Q: How can a nanobody grip a surface that mixes small nonpolar side chains on a helix, backbone groups along a strand and scattered charges? That is the problem at this site on a glutaredoxin family protein.

The target is: MVNAMASLTLYGRAWCHLCDDMRTALAPLLAEYGAQLEVIDIDADPSLEARYNDWVPVLVHEGVELCHYHLDEARVRAALAGHHATPPR

The starting nanobody is: QVQLQESGGGTVQPGGSLKLSCSAAPETFRRIPVMGWFRQAPGQEREFVAGIVISTGGTYYADSVKGRFTISRDNAMNAVYLQMNSVKAEDTAVYYCAALVPELRGGRLLFIMYWGQGTQVTVSS

Computed backbone of the complex, before any changes:
């Protein structure tokens, strides 16, 4: 994977309507900025569950939370604005 | 491994029209939440042109092409199209189809952009 692309992390869990909603709303923004997303199931790691259980979905960029529960489009756009779409080739 | 097949590039006069196509295998297309086009002129960074949400048909555009270009989908043909109208010299570029694709890698779910090979569009008198 090419490190020049912006990357976001979504902490969520299975059977989570808010998590599904956030992923759906995020997809067009990812495409527009050429960014990628990693989705992490917090129930697979006890330390993540302890940290995020009451907050999922939590969207993070470079260790900093952008939003939780619902997508904050303005904050996502601001975080991605410093990146350009560079294909991995 | 995702393969995107682009077509439709060529030479067109200013003010003219051109339609680009991008398709994927049916099993791949069904997994894609968003597709779109980027373009790259010589010496420039690749820039976003247009995108479409495959499930809903919702579209969005870069400001430079609004009102002139239309992105659309044909889910039966596993394809998206870019209709380029009222083209200008500054539209000259290699146009790349792009798709955001979910993948499982080592138990992790990633959404990764895949790119086509590119198709040249040249606007000249």
């Amino acid at each position: 994977m090419v490190n020049a692309m912006a990357s976001l992390t979504l902490y969520g869990r299975a059977w989570c309507h808010l998590c599904d909603d956030m992923r759906t709303a995020l997809a067009p923004l990812l495409a527009e900025y050429g960014a990628q997303l990693e989705v992490i199931d917090i129930d697979a790691d006890p330390s993540l569950e302890a940290r995020y259980n009451d907050w999922v979905p939590v969207l993070v960029h470079e260790g900093v939370e952008l939003c939780h529960y619902h997508l904050d489009e303005a904050r996502v756009r601001a975080a991605l604005a410093g990146h350009h779409a560079t294909p991995p080739r | 491994q995702v393969q995107l097949q682009e077509s439709g590039g060529g030479t067109v006069q200013p003010g003219g029209s051109l339609k680009l196509s991008c398709s994927a295998a049916p099993e791949t297309f069904r997994r894609i939440p968003v597709m779109g086009w980027f373009r790259q002129a010589p010496g420039q960074e690749r820039e976003f042109v247009a995108g479409i949400v495959i499930s809903t048909g919702g579209t969005y555009y870069a400001d430079s092409v609004k009102g002139r270009f239309t992105i659309s989908r044909d889910n039966a043909m596993n394809a998206v199209y870019l209709q380029m109208n009222s083209v200008k010299a500054e539209d000259t570029a290699v146009y790349y189809c792009a798709a955001l694709v979910p993948e499982l890698r080592g138990g992790r779910l990633l959404f990764i952009m895949y790119w086509g090979q590119g198709t040249q569009v040249t606007v000249s008198s």

A: It has to cover nonpolar surface while giving partners to the polar groups it buries. All structures and outcomes here come from comparing computed models, not from measurement. Numbering is sequential along each chain, rather than by an antibody scheme.

Q: The first round makes the change F111→E in the binder's CDR3. What happens?

A: Predicted affinity is far lower. F111 lies against target R23, L37 and V39 and shares a backbone hydrogen bond with L37. With glutamate, no reliable binding arrangement emerges, perhaps because this design depends on the ring's packing.

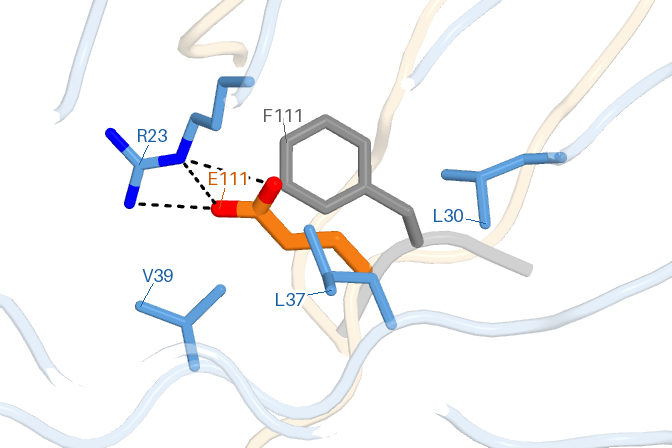
F111→E is shown with the old side chain in gray, the new one in orange, and target R23, L30, L37 and V39 in blue. Dashes in these pictures mark polar contacts in a single prediction; the text counts only contacts that most of the models share.

Q: What about P102→E, also in CDR3?

A: This is expected to be a much stronger binder, and it becomes the running best. Neither residue makes a lasting contact with the target, so the contacts do not explain the gain.

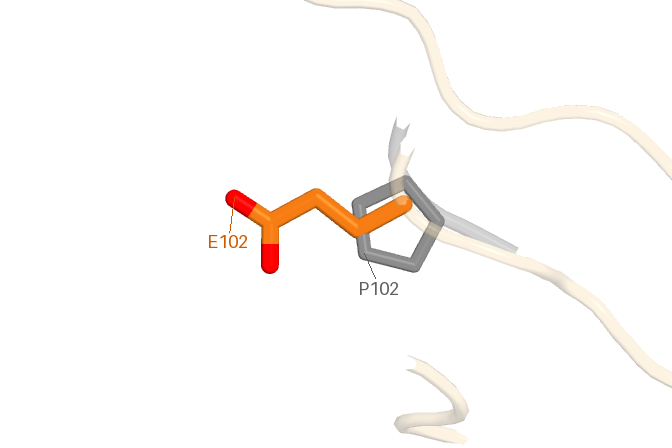
P102→E is shown, with no target residue near enough to draw.

Q: And F111→E with E102 in place?

A: Predicted affinity is again far lower. The ring's contacts with target R23, L37 and V39 give way to an uncertain placement, so E102 alone does not make this change tolerable.

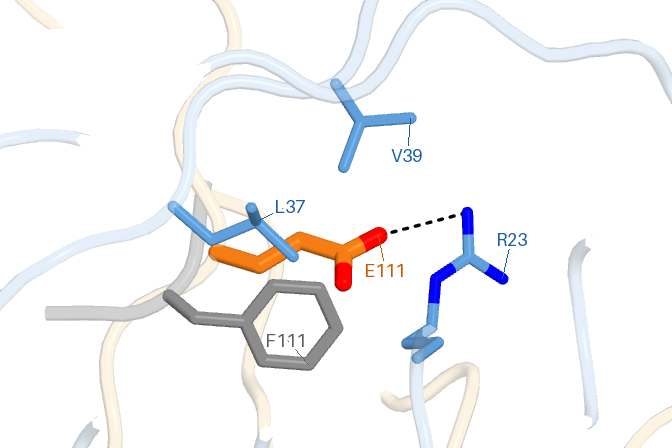
F111→E appears beside target R23, L37 and V39.

Q: What does Y60→S do in CDR2?

A: It is predicted to destabilize the complex. Tyrosine rests on target P28, whereas serine only grazes target E32. Binder V53 picks up a contact with P28, but apparently cannot replace an aromatic ring against proline.

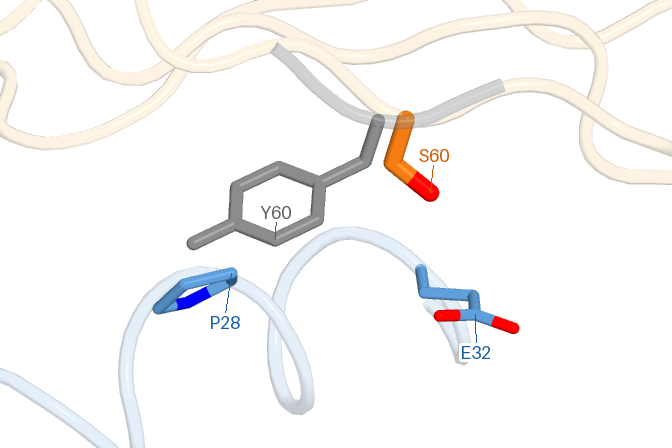
Y60→S is shown with target P28 and E32.

Q: How do V34→N, Y60→N, L109→I and F111→M fare together?

A: The result is expected to be a much weaker binder. N34 and I109 keep their predecessors' contacts, while N60 leaves target P28 and just brushes E32. M111 trades target V39 for A27 and L30, and binder R108 gains packing against target E38. A polar asparagine facing target A27, P28 and A31 may be costly, but no single change can be blamed.

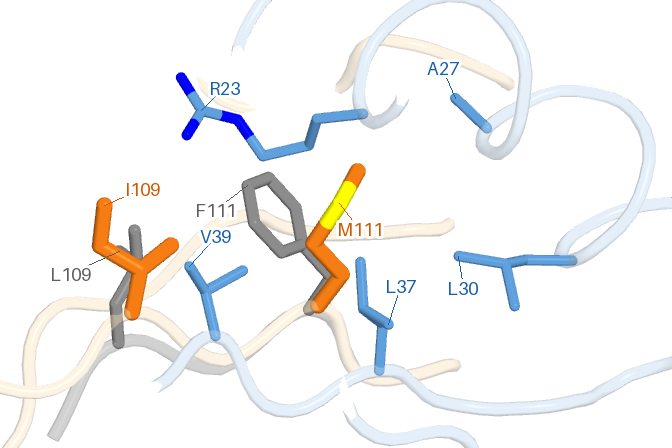
F111→M and L109→I are shown with target R23, A27, L30, L37 and V39.

Q: What follows from P33→L in CDR1?

A: Predicted affinity is much lower. Both residues touch target A27, but binder V34 loses target P28 and binder L100 loses A27. In this design, proline's rigidity may help position the surrounding side chains.

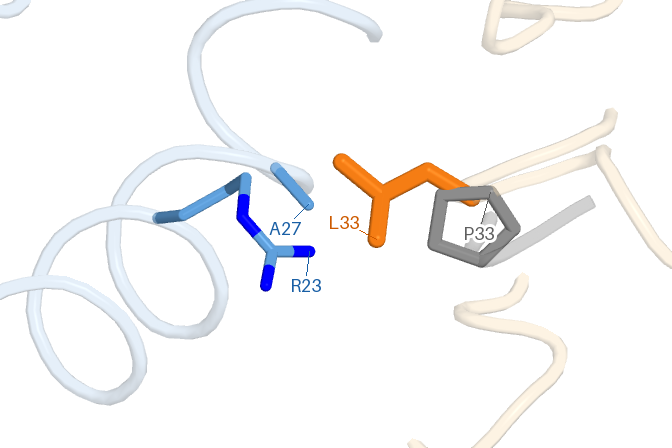
P33→L appears with target R23 and A27.

Q: And Y60→L?

A: A weaker binder is expected. Leucine sits against target E32 instead of P28. Like serine, it gives up the proline contact, suggesting that being nonpolar is not enough to stand in for the ring.

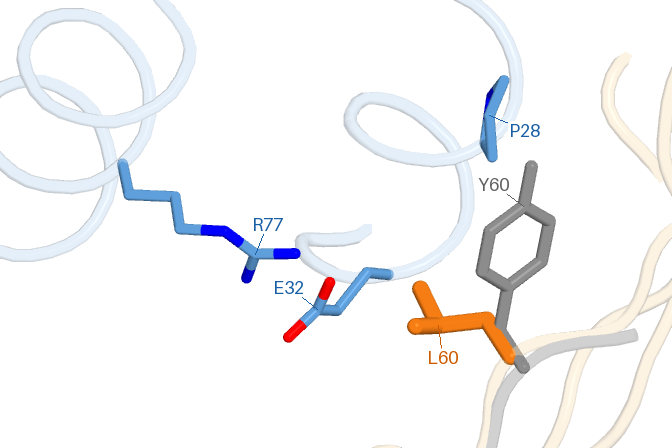
Y60→L is shown with target P28, E32 and R77.

Q: What about the round combining L100→F, L110→F, F111→Y and M113→L in CDR3?

A: It is predicted to destabilize the complex greatly. The original residues cover both the target's helix, including A27, L30 and A31, and its strand from L37 to V39. The variant cannot be placed reliably. Crowding by larger side chains is plausible, but the individual effects are unresolved.

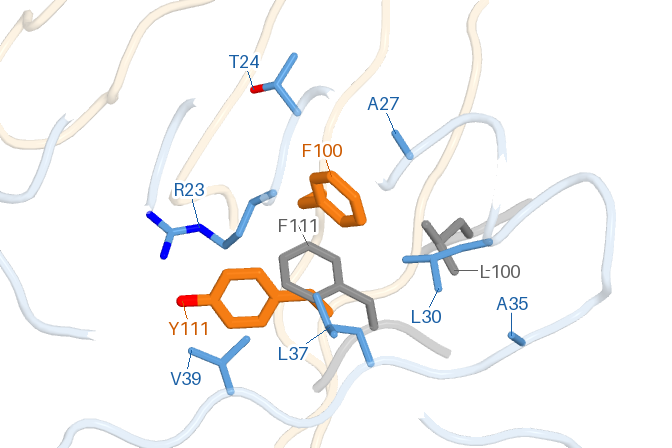
F111→Y and L100→F are shown with target R23, T24, A27, L30, A35, L37 and V39.

Q: What happens with L109→V?

A: Predicted affinity is far lower. The backbone hydrogen bond to target V39 survives, but packing against V39 disappears, and binder V34 loses target P28. Valine is probably too short to supply leucine's nonpolar contact.

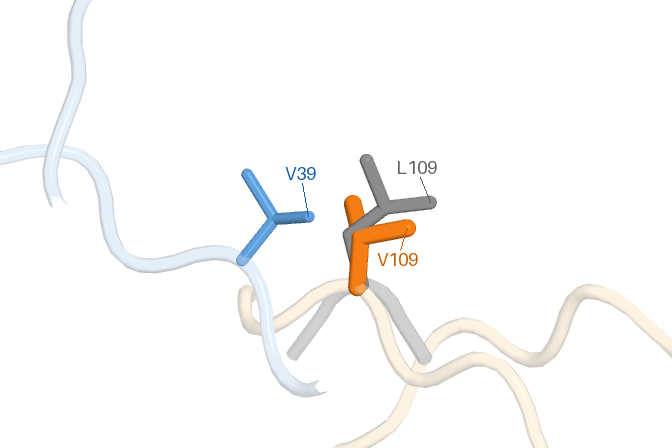
L109→V appears beside target V39.

Q: And V34→Y, L100→M, R108→Y and L109→F at once?

A: That design is expected to be a far weaker binder. Beforehand, V34 and L100 meet the target helix, R108 forms a salt bridge with target E38, and L109 holds target V39. Afterwards there is no dependable model of the complex. The new rings may not fit, though none is tested alone.

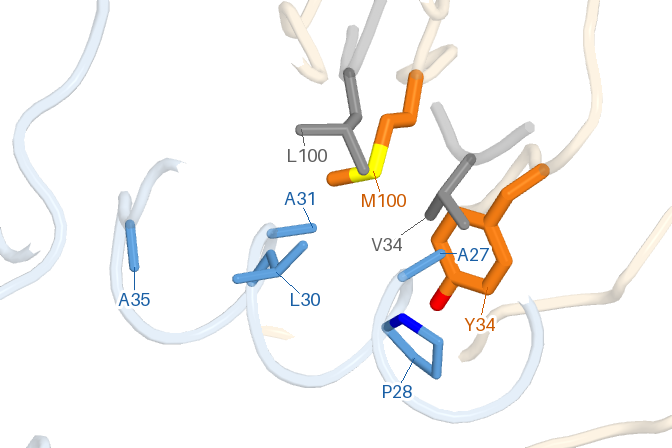
V34→Y and L100→M are shown with target A27, P28, L30, A31 and A35.

Q: How does L110→R compare?

A: Predicted affinity is about the same, and the running best keeps leucine. Both side chains lie against target E38. Despite its opposite charge, arginine forms no salt bridge there, possibly because binder R108 already supplies one.

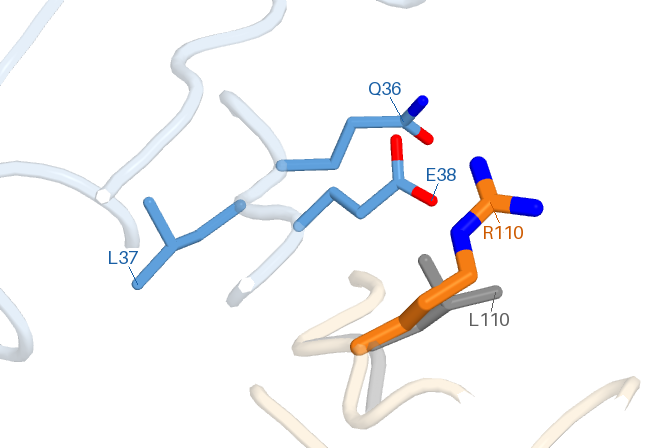
L110→R is shown with target Q36, L37 and E38.

Q: What does L100→I do?

A: The change is predicted to destabilize the complex severely. Leucine nestles against target A27 and L30, while its isomer yields no trustworthy arrangement. Branching closer to the backbone may spoil the fit.

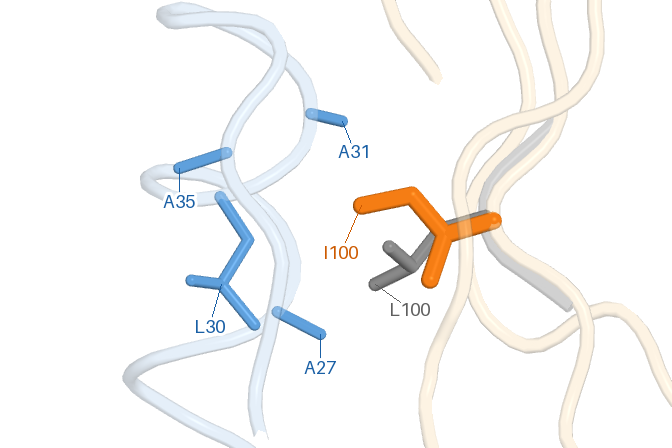
L100→I, laid onto the earlier design's pose, is shown with target A27, L30, A31 and A35.

Q: And R108→I?

A: Predicted affinity is higher, so I108 joins E102 in the running best. The salt bridge with target E38 is replaced by packing against the same residue. An ion pair carries a cost in shedding water and immobilizing a flexible side chain, so a compact isoleucine may offer the better balance.

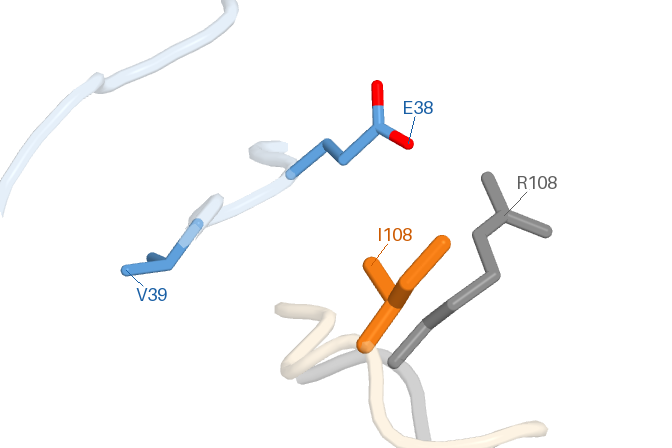
R108→I appears with target E38 and V39.

Q: What does F111→E do on this new background?

A: Once more, a much weaker binder is expected. Phenylalanine still covers target R23, L37 and V39 in the running best, and with glutamate the binder's position becomes uncertain.

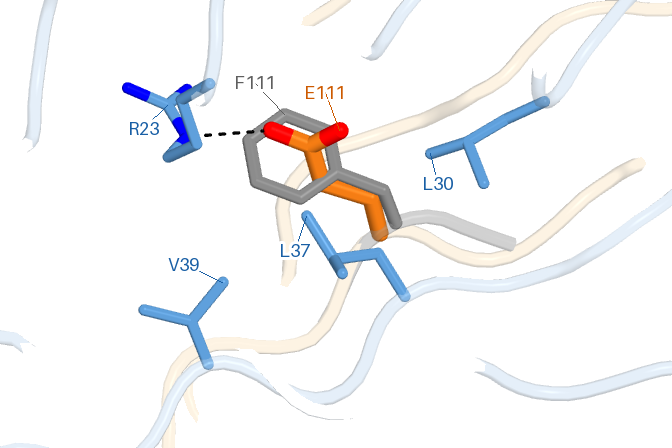
F111→E is shown with target R23, L30, L37 and V39.

Q: What about I108→V, L109→I, L110→E and I112→V together?

A: Predicted affinity is far lower. The old residues follow the target strand, meeting E38 and V39 and skimming Q36, but the variant has no reliable placement. Binder E110 might repel target E38, although this round does not isolate that effect.

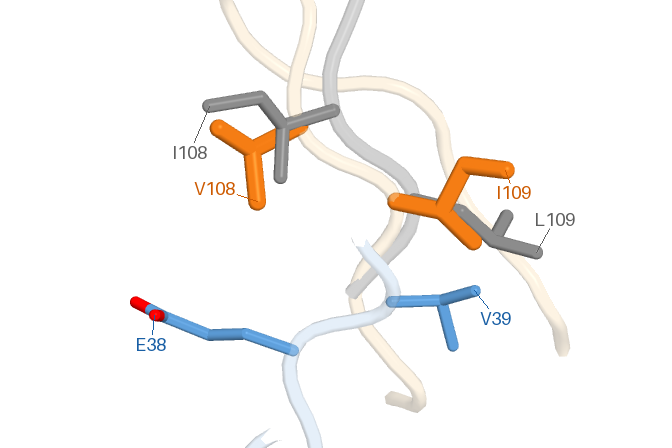
L109→I and I108→V are shown with target E38 and V39.

Q: And F29→Y in CDR1?

A: Predicted affinity is essentially unchanged, and F29 stays. Neither ring steadily touches the target, so the added hydroxyl presumably has little to act on.

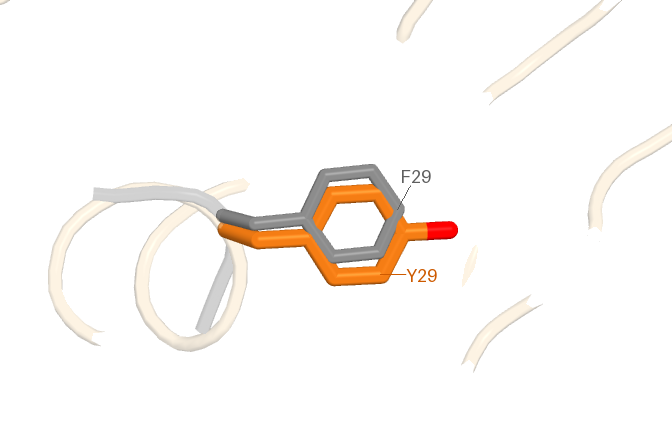
F29→Y is shown, with no target residue close enough to include.

Q: How does F111→W fare?

A: It is predicted to destabilize the complex greatly. Tryptophan keeps target R23 and L37, including the backbone bond, but exchanges V39 for A27 and L30. Binder V34 loses target P28, Y60 loses a hydrogen bond to the P28 backbone, and L100 loses target A27. The larger ring seems to displace its neighbors from the helix.

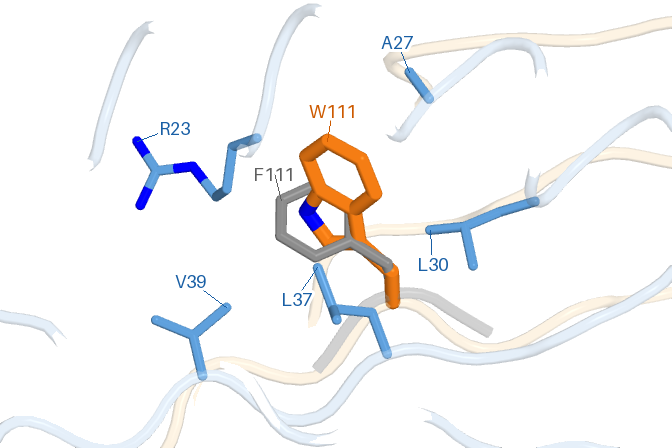
F111→W appears with target R23, A27, L30, L37 and V39.

Q: What happens with P33→L, S55→D, L110→R and F111→E together?

A: This is expected to be a stronger binder, and it becomes the running best. E111 gives up target V39 but keeps the packing and backbone bond with L37. It and binder E102 now form salt bridges with target R23, while R110 forms one with target E38, where leucine only packed. Position 33 loses its faint touch on target A27, position 55 still has no steady contact, and V34 loses target P28.

On their own, in earlier rounds, F111→E and P33→L sharply lower predicted affinity and L110→R is neutral. The charge pairs may support one another, but the gain can only be credited to the combination.

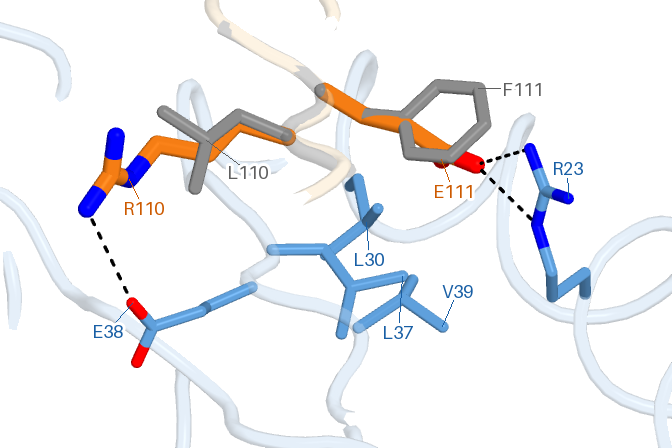
F111→E and L110→R are shown with target R23, L30, L37, E38 and V39.

Q: Which design is best overall?

A: The one carrying P33→L, S55→D, P102→E, R108→I, L110→R and F111→E, whose predicted affinity is far higher than that of the start and whose interface is modelled with confidence.

Its sequence is: QVQLQESGGGTVQPGGSLKLSCSAAPETFRRILVMGWFRQAPGQEREFVAGIVIDTGGTYYADSVKGRFTISRDNAMNAVYLQMNSVKAEDTAVYYCAALVEELRGGILREIMYWGQGTQVTVSS

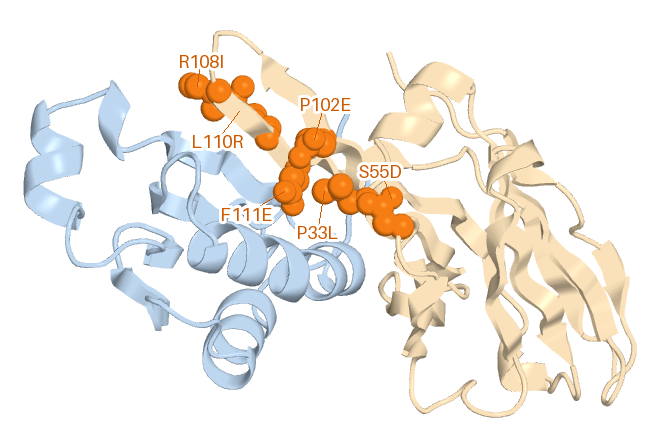
The whole final complex is shown with the target in pale blue, the binder in pale orange, and side chains that differ from the start as orange spheres.

Q: So what does this target want from a binder?

A: Against the target helix from A27 to A31, the predictions favor closely fitted packing: leucine at binder position 100, tyrosine at 60 over target P28, and the retained V34 and M113. Along the strand, they favor backbone hydrogen bonds from binder 109 and 111 to target V39 and L37, with leucine's reach at 109 and isoleucine at 108. The binder's framework also meets target E32 and the loop from H84 to P88, though its preferences are untested.

At binder 111, the predictions favor either phenylalanine or, in the full combination, a glutamate that shares target R23 with E102 while R110 pairs with target E38. They argue against introducing E111 or L33 alone, enlarging 111 to tryptophan, shortening 109 to valine, moving the branch at 100, or removing the ring at 60.